The target is a DNA-binding transcriptional regulator with an XRE-family helix-turn-helix domain, from an unclassified Butyrivibrio. The site of interest spans helical surfaces and adjoining loops, where nonpolar side chains lie among charged ones.

Target sequence, possibly one domain of the protein: MVNIGERLKGARNKANMHQADAAKAMGMSRPTLSAIEAGKRQVKADEVIKFADLYGVEFQELMIDRSNDKSIVESERANRLMVYYTEFVKLSDNNQQKVIDFIKELNKRGGKS

The binder is a nanobody, with this starting sequence: QVQLVESGGGVVQAGGSLRLSCAASGSGFEIIRRAWYRQAPGNVRRLVAAIMPSPPSTNYEDSVRGRFTISRDNAENTVSLQMNSLKPEDTAIYYCNVRFIVGKNNGFEKSWGQGTQVTVSS

The two are predicted to dock like this:
């Protein structure tokens, strides 16, 4: 089974980027990125978008796992992210940043809903 | 904010050379990637060349590999694009781009220059 953490590690290695440098670019600690790559920490929606940008890969490469038929919840989360990604890439760079900032602000409010 | 100013564009005959420069100004940031993009009329902006300091590496669009060279000068905080053997299809607006971070807990951000026109006549 290949989860998103393993795909992220693979994309980082293809980009020839050290884990410490990738963590620095993402604004997280190296242990946090290691936990993400090991599947021990969930990856947030804004993080997947930025990882795709950082590693120079298509968002679909990170989200699609044809070998994994896990829960319906995982499938619906991935579908929502694919829909958001499709609209996100149409935005200008400035508007993409506004969306990222808005997601970060919502995350600061915690999980109220 | 990182402010970027491009220079060095202009008109040149096919087979000629140009050198673009981009100066970064401002404080309180660390630049982690510098790049040149170009946009021909009616097309999207596309990567031409990028340079990263850690690990040190360069990346080039296939159509410019071997003809263009990206380099940086840390003392002057500039990135340059040496463009040799220019072709009419290299005609475009060229944009400087940087990927930078502010503080340890912020993810990377991007900044763009205003663009400089390169026109290659046959």
């Amino acid at each position: 089974m290949v989860n998103i953490g393993e795909r992220l590690k693979g994309a980082r290695n293809k980009a020839n980027m050290h884990q410490a440098d990738a963590a620095k670019a993402m604004g997280m600690s190296r242990p946090t990125l290691s936990a993400i790559e090991a599947g021990k920490r969930q990856v947030k929606a804004d993080e997947v978008i930025k990882f795709a940008d950082l590693y120079g890969v298509e968002f679909q490469e990170l989200m699609i796992d044809r070998s994994n038929d896990k829960s319906i919840v995982e499938s619906e989360r991935a579908n929502r992210l694919m829909v958001y990604y499709t609209e996100f890439v149409k935005l200008s760079d400035n508007n993409q940043q506004k969306v990222i900032d808005f997601i970060k602000e919502l995350n600061k409010r915690g999980g109220k809903s | 904010q990182v402010q970027l100013v491009e220079s060095g564009g202009g008109v040149v005959q096919a087979g000629g050379s140009l050198r673009l420069s981009c100066a970064a100004s401002g404080s309180g940031f660390e630049i982690i990637r510098r790049a040149w993009y170009r946009q021909a009329p009616g097309n999207v902006r596309r990567l031409v060349a990028a340079i990263m300091p850690s690990p040190p590496s360069t990346n080039y669009e296939d159509s410019v590999r071997g003809r263009f060279t990206i380099s940086r000068d840390n003392a002057e905080n500039t990135v340059s694009l040496q463009m040799n053997s220019l072709k009419p299809e290299d005609t475009a607006i060229y944009y400087c781009n940087v990927r930078f971070i502010v503080g340890k807990n912020n993810g990377f951000e991007k900044s763009w220059g205003q663009g400089t026109q390169v026109t290659v006549s046959s």

Residues are numbered sequentially along each chain, not by an antibody scheme. Every structure and binding effect described here is a computational prediction, not a measurement.

At the start, the binder's CDR1 loop meets target Lys24 and Ala25, and CDR2 meets target Met17, His18 and Asp21. CDR3 reaches from target Lys24 and Ala25 across to Lys50, Asp53 and Leu54, while framework Trp112 rests against target Asp93.

## Variant 1

In CDR3, Arg99 goes to Leu and Asn106 to Pro. The arginine lies against target Leu54 and holds target Asp53 by a salt bridge and a hydrogen bond to its backbone. The asparagine only grazes target Lys24 and Gly27.

The pair is predicted to improve binding and is carried forward. Leu99 keeps the Leu54 contact, Pro106 brushes Gly27, and the binder shifts. Its Arg33 now hydrogen-bonds to the backbone of target Asp53, framework Arg46 forms a salt bridge with target Glu58, and framework Leu47 meets target Gly56. These gains probably outweigh the lost salt bridge, though neither substitution can be credited alone.

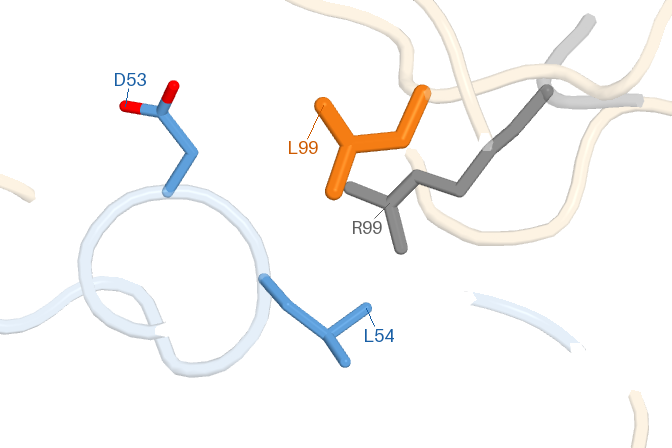
Arg99 to Leu, with the old side chain gray, the new one orange, and target Asp53 and Leu54 blue. Dashes in these pictures mark polar contacts in a single prediction; the description keeps to bonds found in a majority of the models.

## Variant 2

Phe108 to Tyr adds a hydroxyl to a CDR3 residue nestled against target Ala25, Lys50, Asp53 and Leu54, with its backbone hydrogen-bonded to Ala25 and Lys50.

This is predicted to impair binding, so Phe108 stays. Tyrosine keeps both hydrogen bonds and adds one to the Lys50 backbone, but loses the packing against Asp53. Accommodating the hydroxyl may cost the ring its close fit.

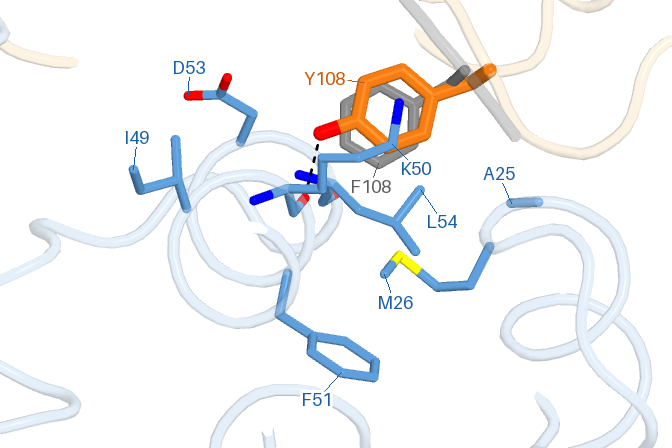
Phe108 to Tyr among target residues including Ala25, Lys50, Asp53 and Leu54.

## Variant 3

Leu99 to Gln and Pro106 to Leu replace CDR3 residues that respectively lean on target Leu54 and skim target Gly27.

Together they are predicted to impair binding greatly and are dropped. No reliable complex emerges. A polar amide may suit Leu54 poorly, or the loop may need proline's stiffness.

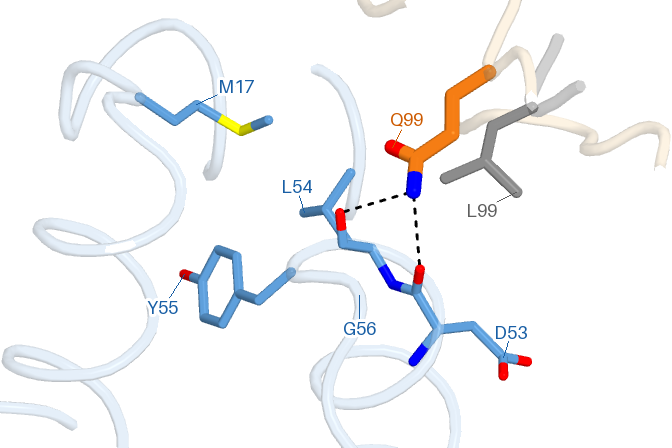
Leu99 to Gln near target Met17, Asp53, Leu54, Tyr55 and Gly56.

## Variant 4

Ile32 to Leu moves the branch point of a CDR1 side chain that touches target Ala25.

The substitution is predicted to impair binding and is not kept. Leucine still touches Ala25, so the contacts do not explain the difference.

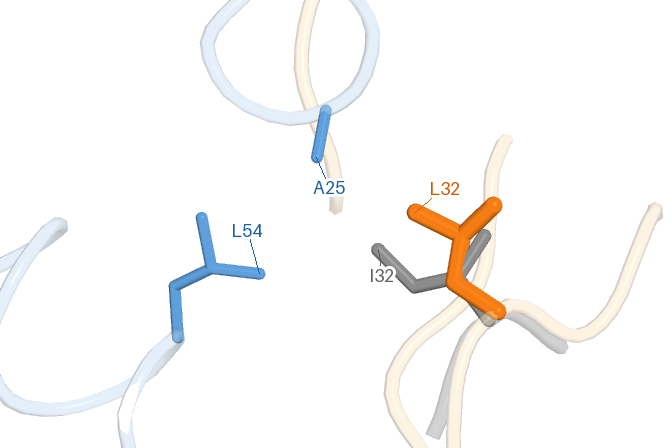
Ile32 to Leu beside target Ala25 and Leu54.

## Variant 5

Gly107 to Ile adds a side chain where CDR3 passes lightly over target Lys24, Ala25, Met26, Gly27 and Lys50.

Predicted binding is severely impaired, and glycine stays. The binder cannot be placed with confidence, perhaps because a bulky, branched residue crowds this close approach.

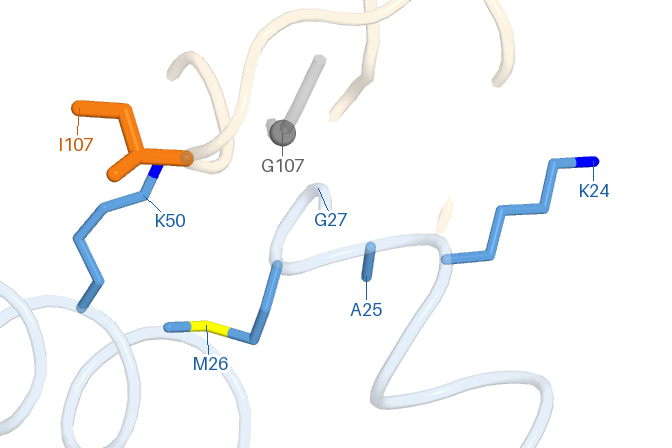
Gly107 to Ile, overlaid on the earlier design's pose, near target Lys24 through Gly27 and Lys50.

## Variant 6

Leu99 to Met offers target Leu54 a longer, unbranched nonpolar partner in CDR3.

It is predicted to impair binding sharply and is discarded. With no dependable bound arrangement to inspect, the likely lesson is that nonpolar character is not enough here. Flexible methionine may fail to reproduce leucine's shape.

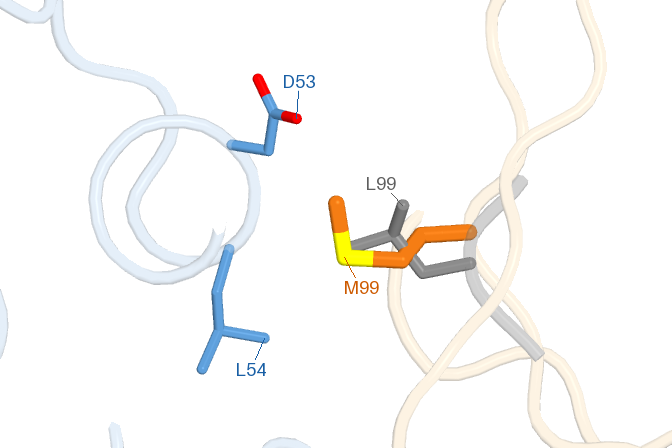
Leu99 to Met beside target Asp53 and Leu54.

## Variant 7

Glu30 to Ser in CDR1 comes with Gly107 to Arg in CDR3. The glutamate forms a salt bridge with target Lys24, and the glycine skirts target Lys24 through Gly27 and Lys50.

The combination is predicted to impair binding greatly, and neither is kept. The complex becomes uncertain. Removing a negative charge and adding a positive one near target lysines could both hurt, as could arginine's bulk.

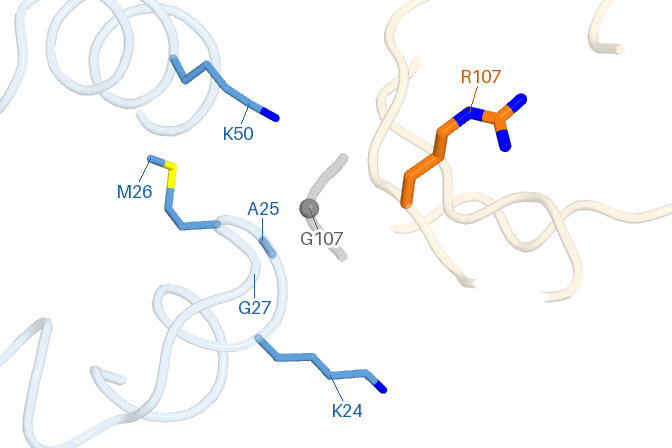
Gly107 to Arg, overlaid on the earlier design's pose, near target Lys24 through Gly27 and Lys50.

## Variant 8

Met52 to Ile alters a CDR2 residue lying against target Met17.

This is predicted to improve binding, and the variant becomes the best design so far. Ile52 has the same partner, so the contacts offer no clear explanation. Its less flexible side chain may give up less freedom on binding.

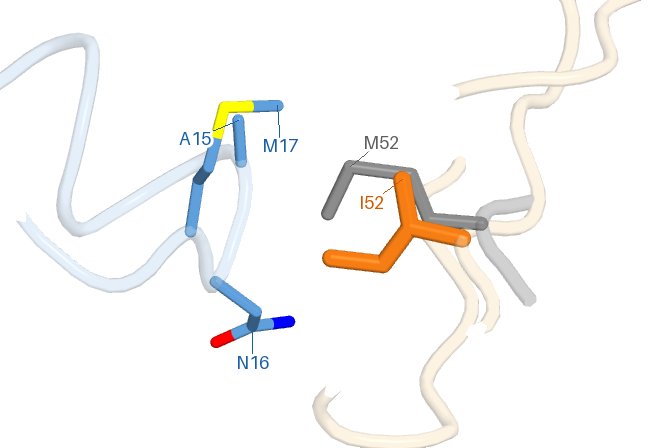
Met52 to Ile beside target Ala15, Asn16 and Met17.

## Variant 9

Leu99 to Ile keeps the size of the CDR3 side chain facing target Leu54 but branches it nearer the backbone.

The swap is predicted to impair binding heavily, so Leu99 remains. Ile99 makes only glancing contact with target Asp53 and Leu54. Binder Ile32 and Arg46 lose their packing against target Ala25 and Glu58 respectively, and binder Phe108 loses its hydrogen bond to target Lys50. A local mismatch in shape seems to unsettle the wider interface.

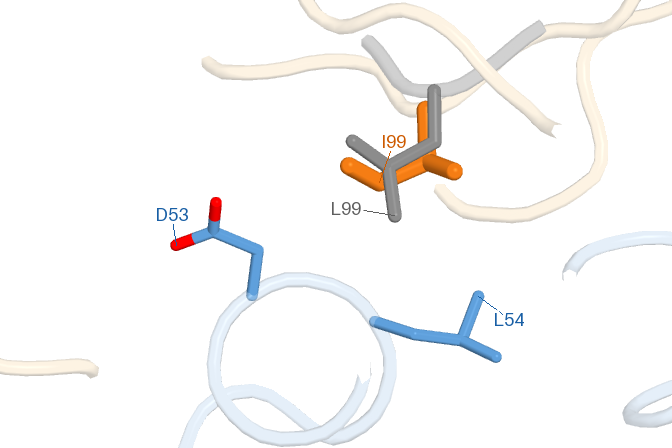
Leu99 to Ile beside target Asp53 and Leu54.

## Variant 10

Each CDR takes a substitution: Ile32 to Val, Ser57 to Ala and Gly107 to Pro. The isoleucine touches target Ala25, the serine touches target Asn16, and the glycine grazes target Lys24 through Gly27 and Lys50.

The set is predicted to improve binding, and all three are carried forward. Val32 and Ala57 keep the old partners, while Pro107 settles against target Met26 and Lys50. Binder Pro106 now sits firmly on target Gly27, and the backbone of binder Thr58 hydrogen-bonds to target Asn16. Proline's compact ring may stiffen the loop and fit where isoleucine could not, but its contribution is not isolated.

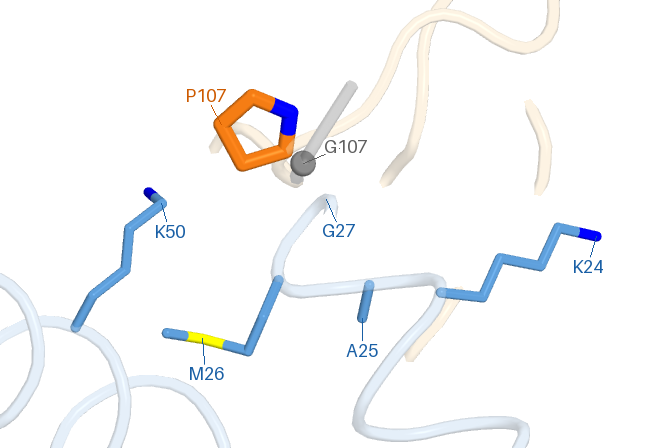
Gly107 to Pro near target Lys24 through Gly27 and Lys50.

## Variant 11

Leu99 to Tyr and Phe108 to Glu change two CDR3 residues touching target Leu54. The phenylalanine also covers target Ala25, Lys50 and Asp53.

Predicted binding is drastically impaired, and both are dropped. No trustworthy placement results. Tyrosine may be too large, and glutamate would trade aromatic packing for a negative charge near Asp53.

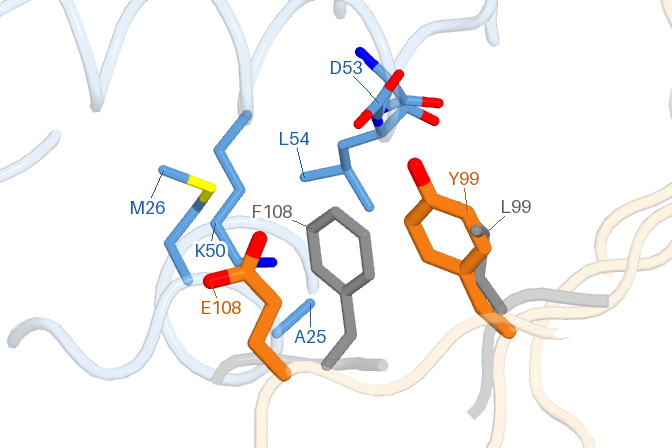
Phe108 to Glu and Leu99 to Tyr, overlaid on the earlier design's pose, with target Ala25, Met26, Lys50, Asp53 and Leu54.

## Variant 12

This variant combines Glu30 to Gln, Thr58 to Ala in CDR2, and Phe108 to Trp. The old residues supply, respectively, the salt bridge to target Lys24, a backbone hydrogen bond to target Asn16, and the aromatic packing around target Leu54.

It is predicted to impair binding greatly and is set aside. Gln30 makes only a hydrogen bond to Lys24, while Ala58 preserves the backbone bond. Trp108 keeps its packing partners but loses the hydrogen bond to target Lys50, and binder Asn59 gains contact with target Lys14. The lost charge pair and the larger ring are both plausible causes.

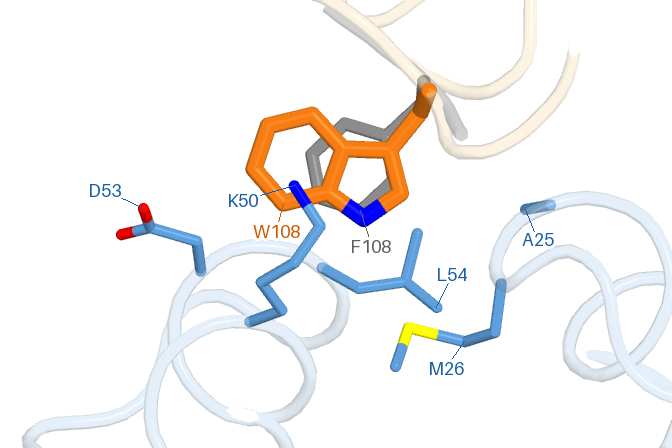
Phe108 to Trp among target Ala25, Met26, Lys50, Asp53 and Leu54.

## Variant 13

Arg33 to Lys conserves the charge of the CDR1 residue that hydrogen-bonds to the backbone of target Asp53.

The change is predicted to impair binding severely, so Arg33 stays. The binder's position is no longer well defined. Charge alone appears insufficient, and arginine's reach and broad hydrogen-bonding guanidinium group probably matter.

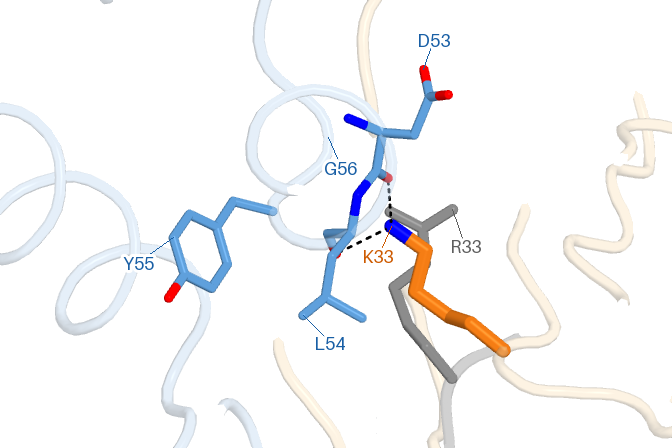
Arg33 to Lys near target Asp53 through Gly56.

## Variant 14

Ser54 to Leu and Asn59 to Gly in CDR2 accompany Lys110 to Phe in CDR3. The serine brushes target Asp21, the asparagine brushes target Lys14 through Asn16, and the lysine forms a salt bridge with target Asp53.

Together they are predicted to impair binding sharply, and none is retained. There is no reliable complex to examine. Losing the salt bridge is a reasonable suspect, but added bulk or flexibility in CDR2 could also contribute.

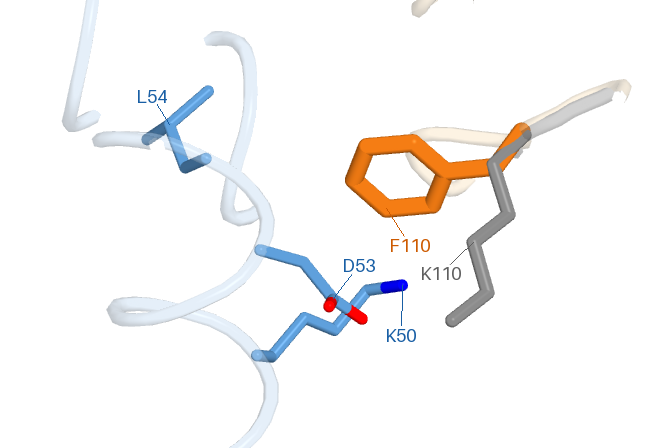
Lys110 to Phe, overlaid on the earlier design's pose, near target Lys50, Asp53 and Leu54.

## Variant 15

Phe108 to Val shrinks the CDR3 residue that spans target Ala25, Lys50, Asp53 and Leu54.

Predicted binding is greatly impaired, and phenylalanine stays. No convincing bound structure forms, probably because valine is too short to bridge these helical surfaces.

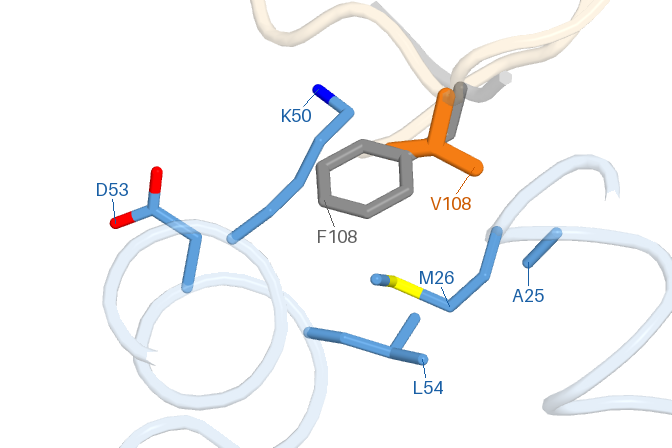
Phe108 to Val, overlaid on the earlier design's pose, with target Ala25, Met26, Lys50, Asp53 and Leu54.

## Variant 16

Ala57 to Ile enlarges the CDR2 side chain resting on target Asn16.

This is predicted to impair binding heavily and is rejected. The binder's placement becomes uncertain. Since serine and alanine both fit here, limited room is a likely explanation.

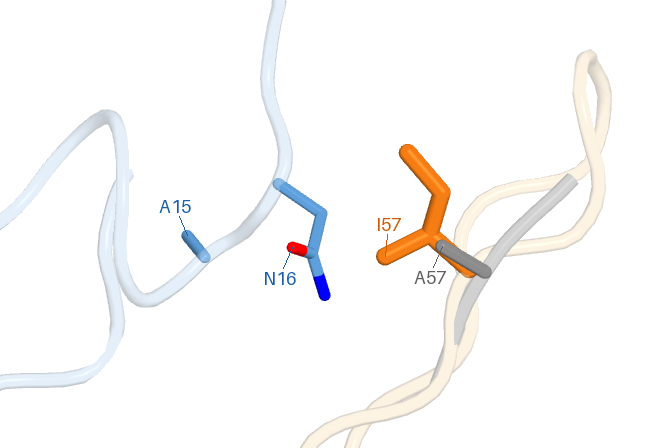
Ala57 to Ile, overlaid on the earlier design's pose, beside target Ala15 and Asn16.

## Variant 17

Pro106 to Val replaces the CDR3 ring that sits on target Gly27.

The substitution is predicted to impair binding severely, so proline is retained. New contacts cannot be assigned reliably. Valine is similar in size, which suggests that proline's ring shape or backbone restraint matters in this loop.

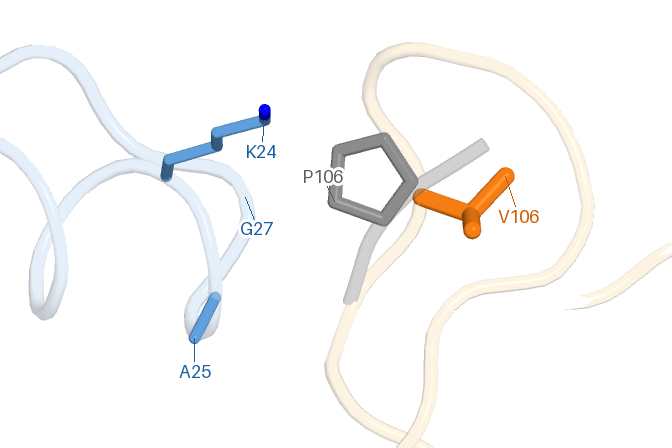
Pro106 to Val, overlaid on the earlier design's pose, near target Lys24, Ala25 and Gly27.

## The resulting design

Variant 10 is the best overall and is predicted to bind far better than the start. It carries Ile32 to Val, Met52 to Ile, Ser57 to Ala, Arg99 to Leu, Asn106 to Pro and Gly107 to Pro.

Final sequence: QVQLVESGGGVVQAGGSLRLSCAASGSGFEIVRRAWYRQAPGNVRRLVAAIIPSPPATNYEDSVRGRFTISRDNAENTVSLQMNSLKPEDTAIYYCNVLFIVGKNPPFEKSWGQGTQVTVSS

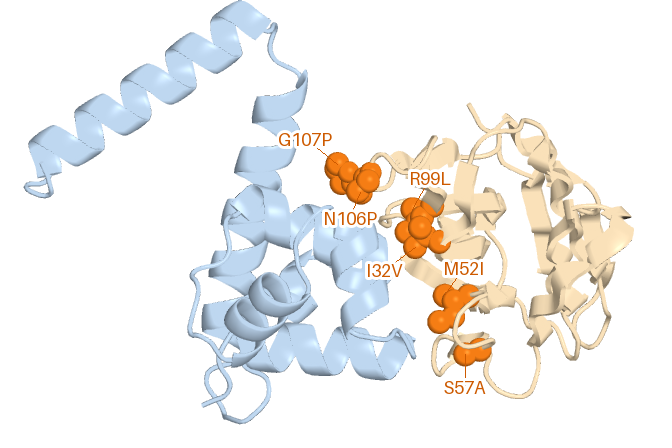
The final complex, with the target pale blue, the binder pale orange, and side chains that differ from the start as orange spheres.

## What this target wants

The predictions favor a closely fitted nonpolar CDR3: Leu99 against target Leu54, Phe108 spanning target Ala25, Lys50, Asp53 and Leu54, and Ile101 against target Lys24. They also favor prolines at binder positions 106 and 107, covering target Gly27, Met26 and Lys50. In CDR2 they prefer Ile52 against target Asn16 and Met17, and a small residue at 57, with binder Pro55 on target His18 and the binder's Thr58 backbone bonded to target Asn16. Binder Val32 suits target Ala25, although Val32, Ala57 and Pro107 are supported only as a group.

Around this core, the favored design keeps binder Arg33 bonded to the backbone of target Asp53 and framework Leu47 on target Gly56. Salt bridges join binder Glu30, Arg46 and Lys110 to target Lys24, Glu58 and Asp53 respectively, though none is tested alone.

The predictions argue against bulky branched residues at binder positions 57 and 107, and against shrinking Phe108 to valine. They also disfavor several seemingly mild swaps in the binder: Met or Ile at 99, Tyr at 108, Leu at 32, Lys at 33 and Val at 106. At these positions, matching charge or nonpolar character appears insufficient without the matching shape.